Client: Which surface of the target does this minibinder cover?

Consultant: A patch of loops, helices and a short stretch of strand, rich in arginine and lysine, on a GAF domain-containing protein from Streptomyces. All structures and binding effects here are computed predictions, not experimental findings.

Client: The target is: MFDATSGTHQLAHLRAQTPARLARVHELGLFSEPDAEFDRFASALARESGTEEAMAMVNFLGDRQYFAGLWVPPSARIDGAVTMSRVMSLEHGWCPEVVDRGKALPLYDVCLSPRFRTNEVANEFGIRTYMGAPLFDPQDPTLPIGTVCVIGKRPRPKDDGAEMLAFIKSRAEQAQFLLNRRVHELL

The starting binder, 65 residues long, is: MELTLEEIKEILIDFFDEVLDEFAEEINKKNGGELDDDEIYYELEEAFDDFLRAFERWWRRRQRR

Here is the predicted structure of the unmutated complex.
Amino acid sequence: MFDATSGTHQLAHLRAQTPARLARVHELGLFSEPDAEFDRFASALARESGTEEAMAMVNFLGDRQYFAGLWVPPSARIDGAVTMSRVMSLEHGWCPEVVDRGKALPLYDVCLSPRFRTNEVANEFGIRTYMGAPLFDPQDPTLPIGTVCVIGKRPRPKDDGAEMLAFIKSRAEQAQFLLNRRVHELL
Amino acid sequence: MELTLEEIKEILIDFFDEVLDEFAEEINKKNGGELDDDEIYYELEEAFDDFLRAFERWWRRRQRR
């Protein structure tokens, strides 16, 4: 059943997988502190996205969302400093939907989607465009554990949707490679 | 019993969600298994959002009478 508050199809289903995801992101060291490599990845992701004043994240989901990688545009900084929290509830944004479905999601203008426009980040933070793609557990490719994603406060044209899809999938493959390599180095 | 616009939309979304995986599988099978699932989902979801927007416009026009 679709949950209008979270913009995901079943928050209960997502939460039932939380113990498995949480165990994995903790083992990988990705759920409690910023990660410099993923911060650099997020910076490149925002720069290459084609989204005006893009914000980008490498996001991991357990009982909450944690932005292990984060880039915010200069216009959203206070005296050059990022003040945004790296922690967000599972009810906010569209990354929970991406993780729950295991499929990329490009929303060139979230306000034009009757399914997704009710999420509070659209109304409270003025987010108008979103693209996200899943990251999977390197040791269980059937378990989505996070996303790479880009957001912006200005809509993109409908014709960008296919390019957004191709872009975010390509970048998720790059982030997945980094994640896989990290697990290999820990073994 | 009369349903509100929002209640009807929720039913339509629930139905779409129940059948989406099956439709995507059938489309891919008919194309020899060569298609990208994310692209199939994108096209189906865009078509569904177009439908919902058209339905909303139709519903609102009828309410003005």
């Amino acid at each position: 059943m679709f949950d209008a508050t979270s913009g995901t199809h079943q928050l209960a289903h997502l939460r039932a997988q939380t113990p498995a995801r949480l165990a994995r992101v903790h083992e990988l060291g990705l759920f409690s502190e910023p990660d410099a490599e993923f911060d650099r990845f997020a910076s490149a992701l925002a720069r290459e996205s084609g989204t005006e004043e893009a914000m980008a994240m490498v996001n991991f989901l357990g009982d909450r969302q944690y932005f292990a990688g984060l880039w915010v545009p200069p216009s959203a900084r206070i005296d050059g400093a990022v003040t945004m929290s790296r922690v967000m509830s599972l009810e906010h944004g569209w990354c929970p939907e991406v993780v729950d479905r295991g499929k990329a999601l490009p929303l060139y203008d979230v306000c034009l989607s009757p399914r997704f426009r009710t999420n509070e980040v659209a109304n409270e933070f003025g987010i108008r465009t979103y693209m996200g793609a899943p990251l999977f557990d390197p040791q269980d490719p059937t378990l989505p554990i996070g996303t790479v994603c880009v957001i912006g406060k200005r809509p993109r044209p409908k014709d960008d949707g296919a390019e957004m899809l191709a872009f975010i999938k390509s970048r998720a493959e790059q982030a997945q490679f980094l994640l896989n390599r990290r697990v290999h180095e820990l073994l | 019993m009369e349903l509100t616009l929002e209640e009807i939309k929720e039913i339509l979304i629930d139905f779409f969600d129940e059948v989406l995986d099956e439709f995507a599988e059938e489309i891919n099978k008919k194309n020899g298994g060569e298609l990208d699932d994310d692209e199939i989902y994108y096209e189906l979801e865009e078509a569904f959002d177009d439908f919902l927007r058209a339905f909303e416009r139709w519903w609102r026009r009828r309410q003005r009478r």

Binder Asp14 touches target Met1 and Phe2, Leu52 rests on target Pro114, and Arg62 has no steady partner. Is Asp14Asn/Leu52Ala/Arg62Glu an upgrade or a downgrade?

Consultant: A predicted upgrade, so it becomes the working design. Asn14 keeps the hydrogen bond to target Phe2's backbone and adds packing, while Ala52 still reaches Pro114. Binder Tyr42 gains a hydrogen bond to target Ala162's backbone. No single mutation can take the credit.

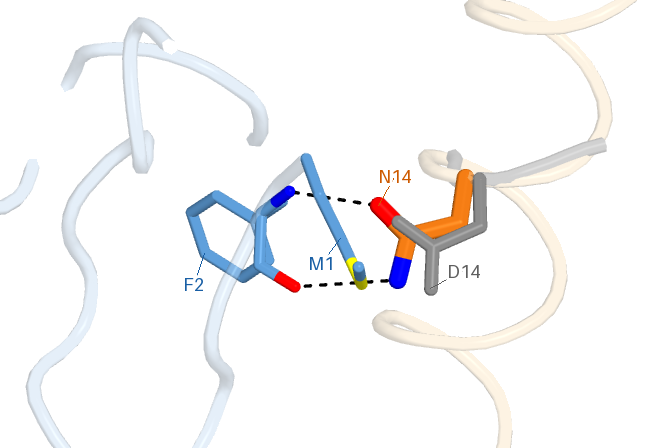
Asp14Asn beside target Met1 and Phe2, with the old side chain gray, the new one orange and target residues blue. The close-ups each come from a single predicted structure, whose polar contacts are dashed; only those that persist from model to model count as bonds in the text.

Client: Binder Asn14 contacts target Met1 and Phe2, and Arg53 contacts target Leu112 and Pro114. Could Asn14Asp/Arg53Pro weaken the interaction?

Consultant: Unlikely; predicted binding stays similar, and the working design stands. Both positions lose their hydrogen bonds to the target backbone, which suggests neither bond is essential.

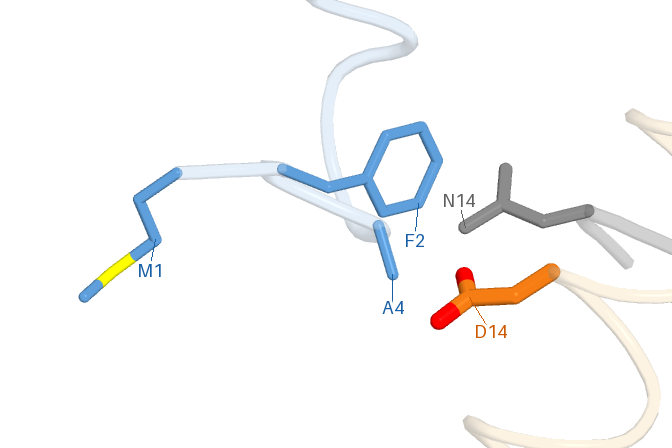
Asn14Asp beside target Met1, Phe2 and Ala4.

Client: Binder Lys9 lies near target Arg117, Tyr42 covers target Pro106, Gly161, Ala162 and Leu165, and Arg53 bonds to target Leu112. What would you expect from Lys9Tyr/Tyr42Glu/Arg53Lys?

Consultant: Much weaker predicted binding. Tyr9 only grazes Arg117, Lys53 disengages, and Glu42 retains just Pro106. A charged carboxylate is probably a poor substitute for a ring on this nonpolar patch.

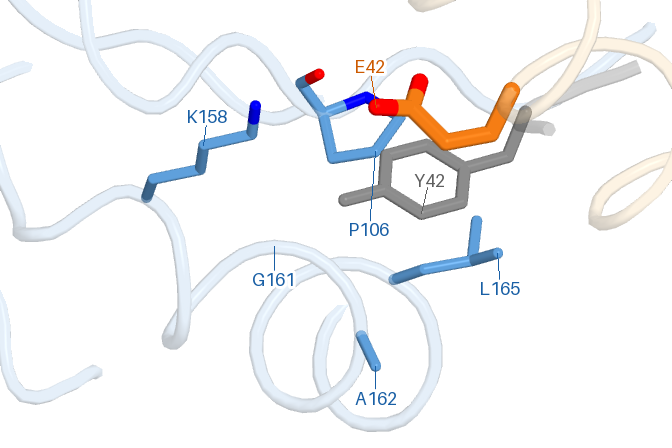
Tyr42Glu beside target Pro106, Gly161, Ala162 and Leu165.

Client: Binder Glu45 forms salt bridges with target Arg101 and Arg115, and Lys9 neighbors target Arg117. Would Lys9Tyr/Glu45Trp raise or lower binding?

Consultant: Lower it, the predictions say. Tyr9 meets target Pro114, and Trp45 lies against Arg115, but both bridges are gone. A bulky neutral ring may fit poorly between the arginines.

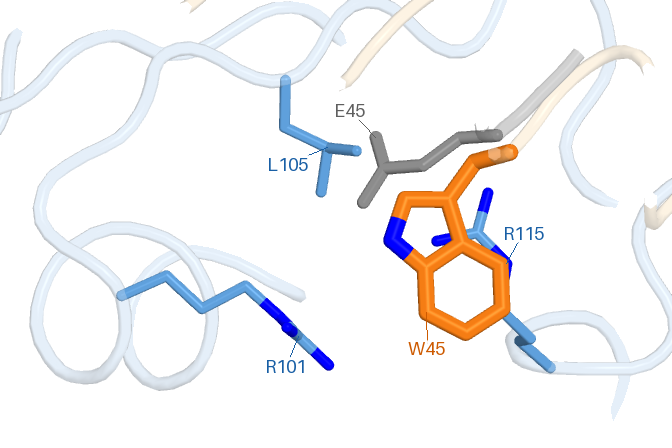
Glu45Trp beside target Arg101, Leu105 and Arg115.

Client: Binder Glu2 has no steady partner, Lys9 sits near target Arg117, and Asp50 pairs with target Lys158. Which way does affinity move with Glu2Lys/Lys9Leu/Asp50Glu?

Consultant: Upward, as modelled, and all three carry forward. Glu50 keeps the salt bridge, and binder Asp17 gains one with target Arg115. Leu9 hardly reaches Arg117, so any benefit there may come from removing repulsion between positive charges.

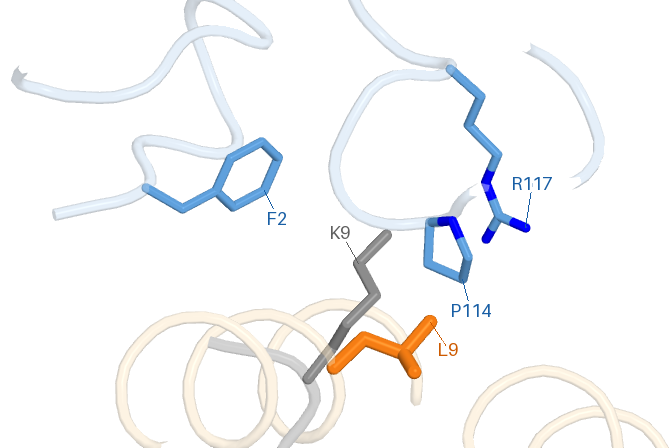
Lys9Leu beside target Phe2, Pro114 and Arg117.

Client: On the binder's second helix, Asp37 touches target Lys103, while Glu46 and Asp49 hydrogen-bond to target Tyr108 and Ser113, respectively. Does Asp37Arg/Glu46Met/Asp49Glu enhance binding?

Consultant: No, predicted binding is about the same, so nothing is adopted. Arg37 and Met46 keep their neighbors, and Glu49 takes over the hydrogen bond to Tyr108, perhaps offsetting the bonds lost.

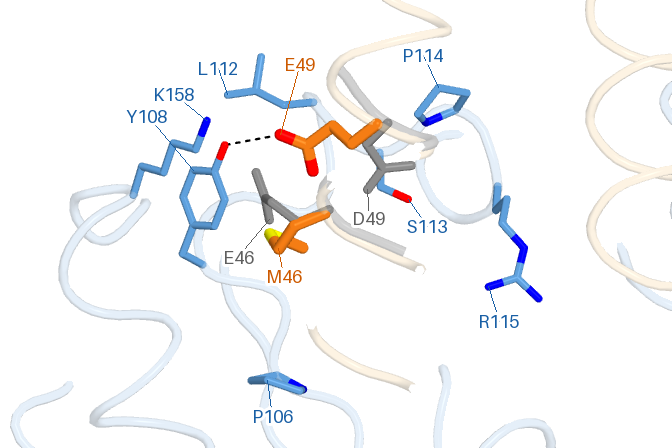
Asp49Glu and Glu46Met beside target Tyr108, Leu112 and Ser113.

Client: Binder Asn31 makes no lasting contact, and Glu45 bridges target Arg101 and Arg115. Is Asn31Gln/Glu45Asp an upgrade or a downgrade?

Consultant: A computed upgrade, and the new working design. Asp45 keeps both bridges and adds a hydrogen bond from its backbone to Arg115, which also pairs with binder Asp49. The shorter acid may seat that arginine better, although Gln31, still without a partner, could contribute.

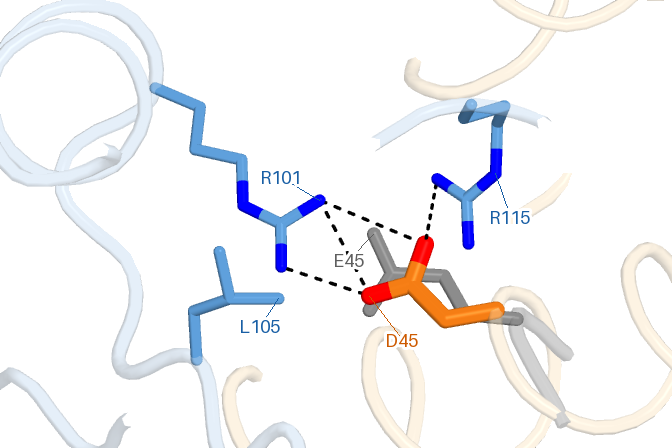
Glu45Asp beside target Arg101, Leu105 and Arg115.

Client: Binder Asp37 leans on target Lys103, while Ala47 and Gln63 lack steady partners. Could Asp37Met/Ala47Gly/Gln63Asn weaken the interaction?

Consultant: Unlikely; it is expected to stay similar, and the variant is set aside. Met37 also leans on Lys103, so that contact apparently needs no negative charge.

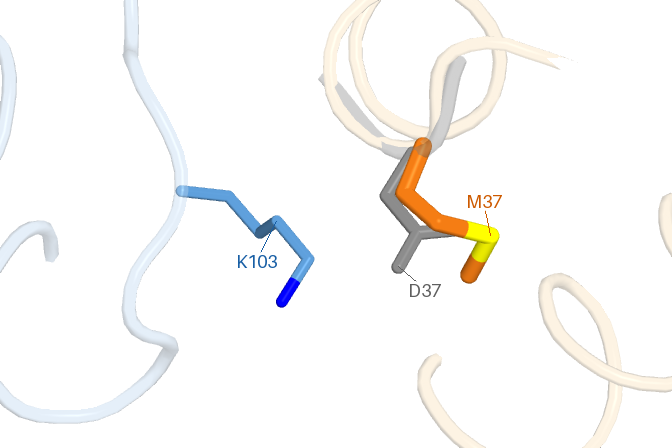
Asp37Met beside target Lys103.

Client: Binder Asp45 pairs with target Arg101 and Arg115, Glu46 with target Tyr108, and Glu56 with target Arg117. What would Asp45Gly/Glu46Gln/Glu56Ala do to binding, if anything?

Consultant: Probably nothing, by prediction, so the working design stays. Those bonds disappear, but binder Asp17 and Asp21 form salt bridges with Arg101. Acids on the first helix may compensate when position 45 leaves room.

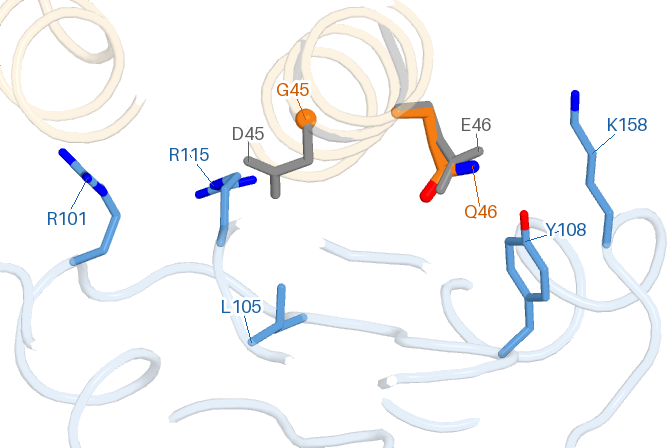
Asp45Gly and Glu46Gln beside target Arg101, Tyr108 and Arg115.

Client: Binder Phe16, Asp37 and Ala52 rest against target Arg115, Lys103 and Pro114, respectively. Would Phe16Tyr/Asp37Asn/Ala52Asp raise or lower binding?

Consultant: It is expected to lower it. All three contacts persist, but binder Asp45 loses its backbone bond to Arg115, and Glu50 its bridge to target Lys158. Added polarity at the packing positions 16 and 52 may be responsible.

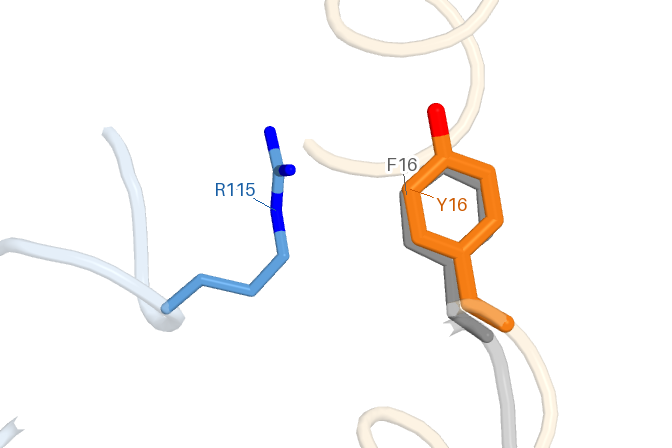
Phe16Tyr beside target Arg115.

Client: Binder Ile13 touches target Phe2 and Arg115, Asp38 bonds to target Ala104 and Lys169, and Arg53 to target Leu112. Which way does affinity move with Ile13Met/Asp38Glu/Arg53Gln?

Consultant: Downward, in the predictions. Glu38 and Gln53 preserve those bonds, while Met13 loses Phe2 and binder Glu46 loses its bond to target Tyr108. Similar losses are tolerated in earlier variants, so the contacts leave this unexplained.

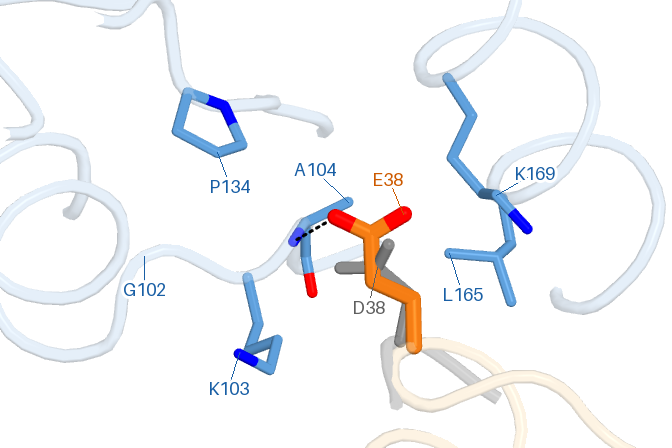
Asp38Glu beside target Lys103, Ala104 and Lys169.

Client: Binder Phe16 and Asp45 both meet target Arg115, and Asp36, in the loop, pairs with target Lys169. Does Phe16Pro/Asp36Thr/Asp45Glu enhance binding?

Consultant: No, predicted binding falls sharply, and the binder's placement is too uncertain to read contacts from. Since Glu45 is tolerated in earlier designs, proline disrupting the first helix is a plausible cause.

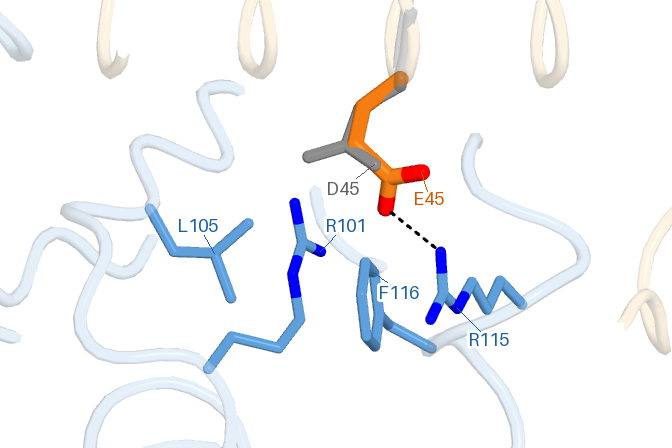
Asp45Glu beside target Arg101, Leu105 and Arg115.

Client: Binder Asp36 pairs with target Lys169, while Tyr42 and Arg53 bond to the backbones of target Ala162 and Leu112. Is Asp36Ser/Tyr42Trp/Arg53Ser an upgrade or a downgrade?

Consultant: A predicted downgrade. Trp42 covers the same nonpolar patch but lacks tyrosine's hydrogen bond, Ser36 trades a salt bridge for a hydrogen bond, and Ser53 only brushes the target. Several small losses may add up.

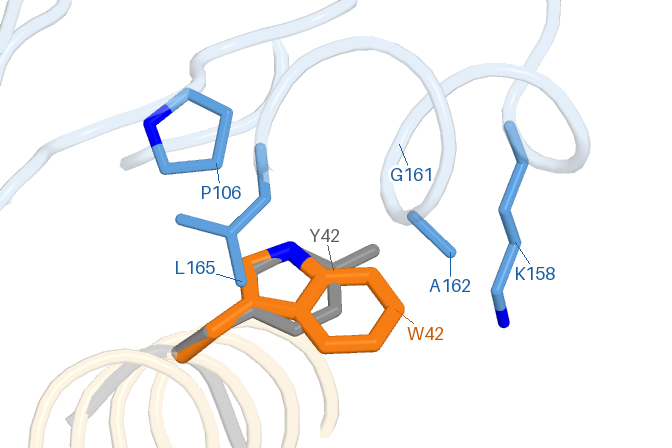
Tyr42Trp beside target Pro106, Ala162 and Leu165.

Client: Binder Phe16 and Asp45 engage target Arg115, and Asp36 target Lys169. What would you expect from Phe16Ala/Asp36Glu/Asp45Phe?

Consultant: A large drop in computed binding. Glu36 keeps its bridge, but Ala16 loses contact, and Phe45 touches target Arg101 and Arg115 without balancing their charge. Binder Asp49 also loses its bridge, probably leaving Arg115 poorly held.

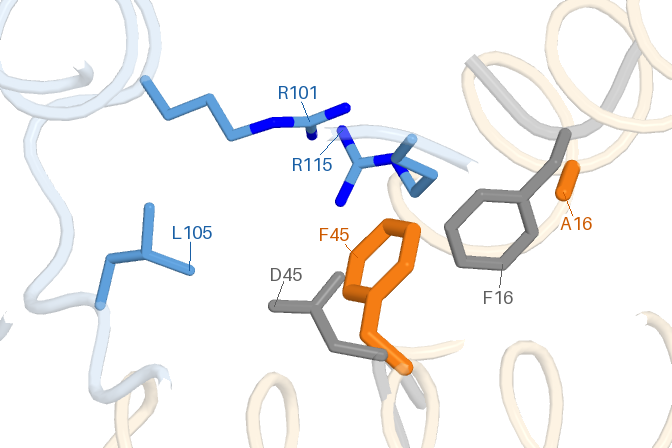
Asp45Phe and Phe16Ala beside target Arg101 and Arg115.

Client: Binder Asp21 grazes target His13, and Asp37 touches target Lys103. Would Asp21Lys/Asp37Met raise or lower binding?

Consultant: Neither; predicted binding holds, as does the working design. Lys21 has no steady partner and Met37 keeps Lys103, suggesting both positions are peripheral here.

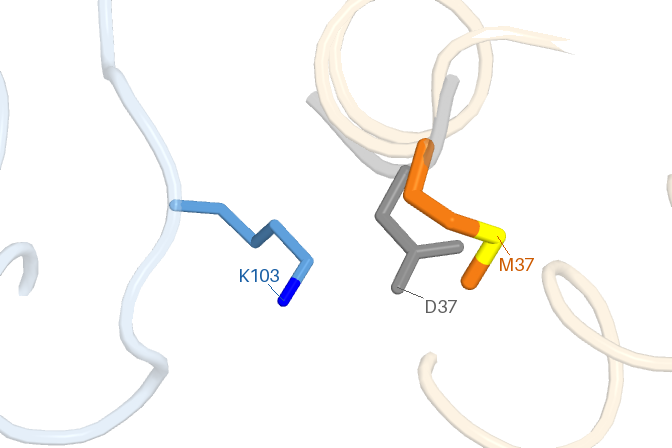
Asp37Met beside target Lys103.

Client: Binder Asn14 now just brushes target Phe2, Phe16 lies on target Arg115, and Asp17 hydrogen-bonds to target His9. Which way does affinity move with Asn14Arg/Phe16Glu/Asp17Ser?

Consultant: Steeply downward, as modelled. Arg14 and Ser17 make only glancing contacts, and Glu16 touches Arg115 without forming a salt bridge. Position 16 seems to need nonpolar bulk more than an opposite charge.

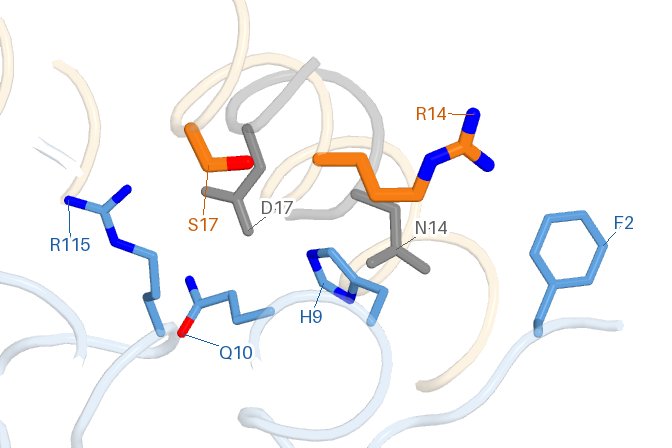
Asp17Ser and Asn14Arg beside target Phe2, His9, Gln10 and Arg115.

Client: Binder Ile13 and Phe48 press against target Arg115, while Glu39 skims target Leu165 and Lys169. Does Ile13Lys/Glu39His/Phe48Glu enhance binding?

Consultant: No, it greatly reduces predicted binding. His39 stays marginal, while Lys13 and Glu48 gain salt bridges to target Glu97 and Arg115, respectively. However, binder Phe16 loses Arg115. New charge pairs apparently cannot replace the hydrophobic cluster, which may also hold the binder's helices together.

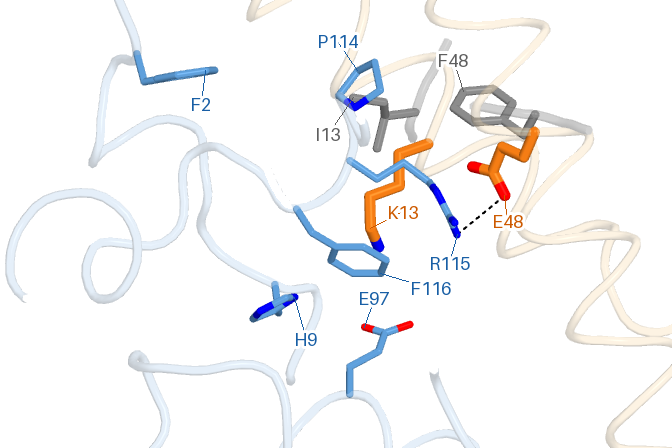
Ile13Lys and Phe48Glu beside target Phe2, Glu97 and Arg115.

Client: Which design is best overall?

Consultant: The one carrying Glu2Lys/Lys9Leu/Asp14Asn/Asn31Gln/Glu45Asp/Asp50Glu/Leu52Ala/Arg62Glu. It is predicted to bind far better than the start, with a confidently modelled interface. Its sequence is: MKLTLEEILEILINFFDEVLDEFAEEINKKQGGELDDDEIYYELDEAFDEFARAFERWWRREQRR

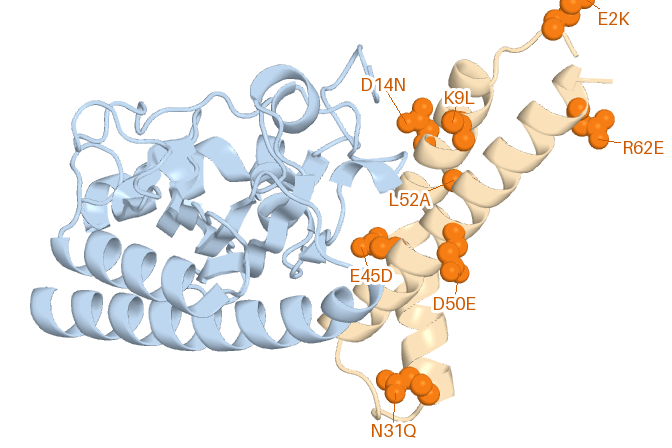
The final complex, with the target pale blue, the binder pale orange and side chains that differ from the start as orange spheres.

Client: What does this target want from a binder?

Consultant: The predictions favor surrounding target Arg115 with both nonpolar and acidic side chains: binder Ile13, Phe16 and Phe48 for packing, and Asp45 and Asp49 for charge. They favor binder Tyr42 on the patch around target Pro106, acids at 36 and 38 facing target Lys169, and an acid at 50 facing target Lys158. Leucine at 9 and alanine at 52 accompany gains, while position 37 is permissive.

Because the mutations come in groups, these preferences are inferences. The predictions argue against charges at binder positions 13, 16, 42, 48 and 52, large rings at 45, and proline within the first helix.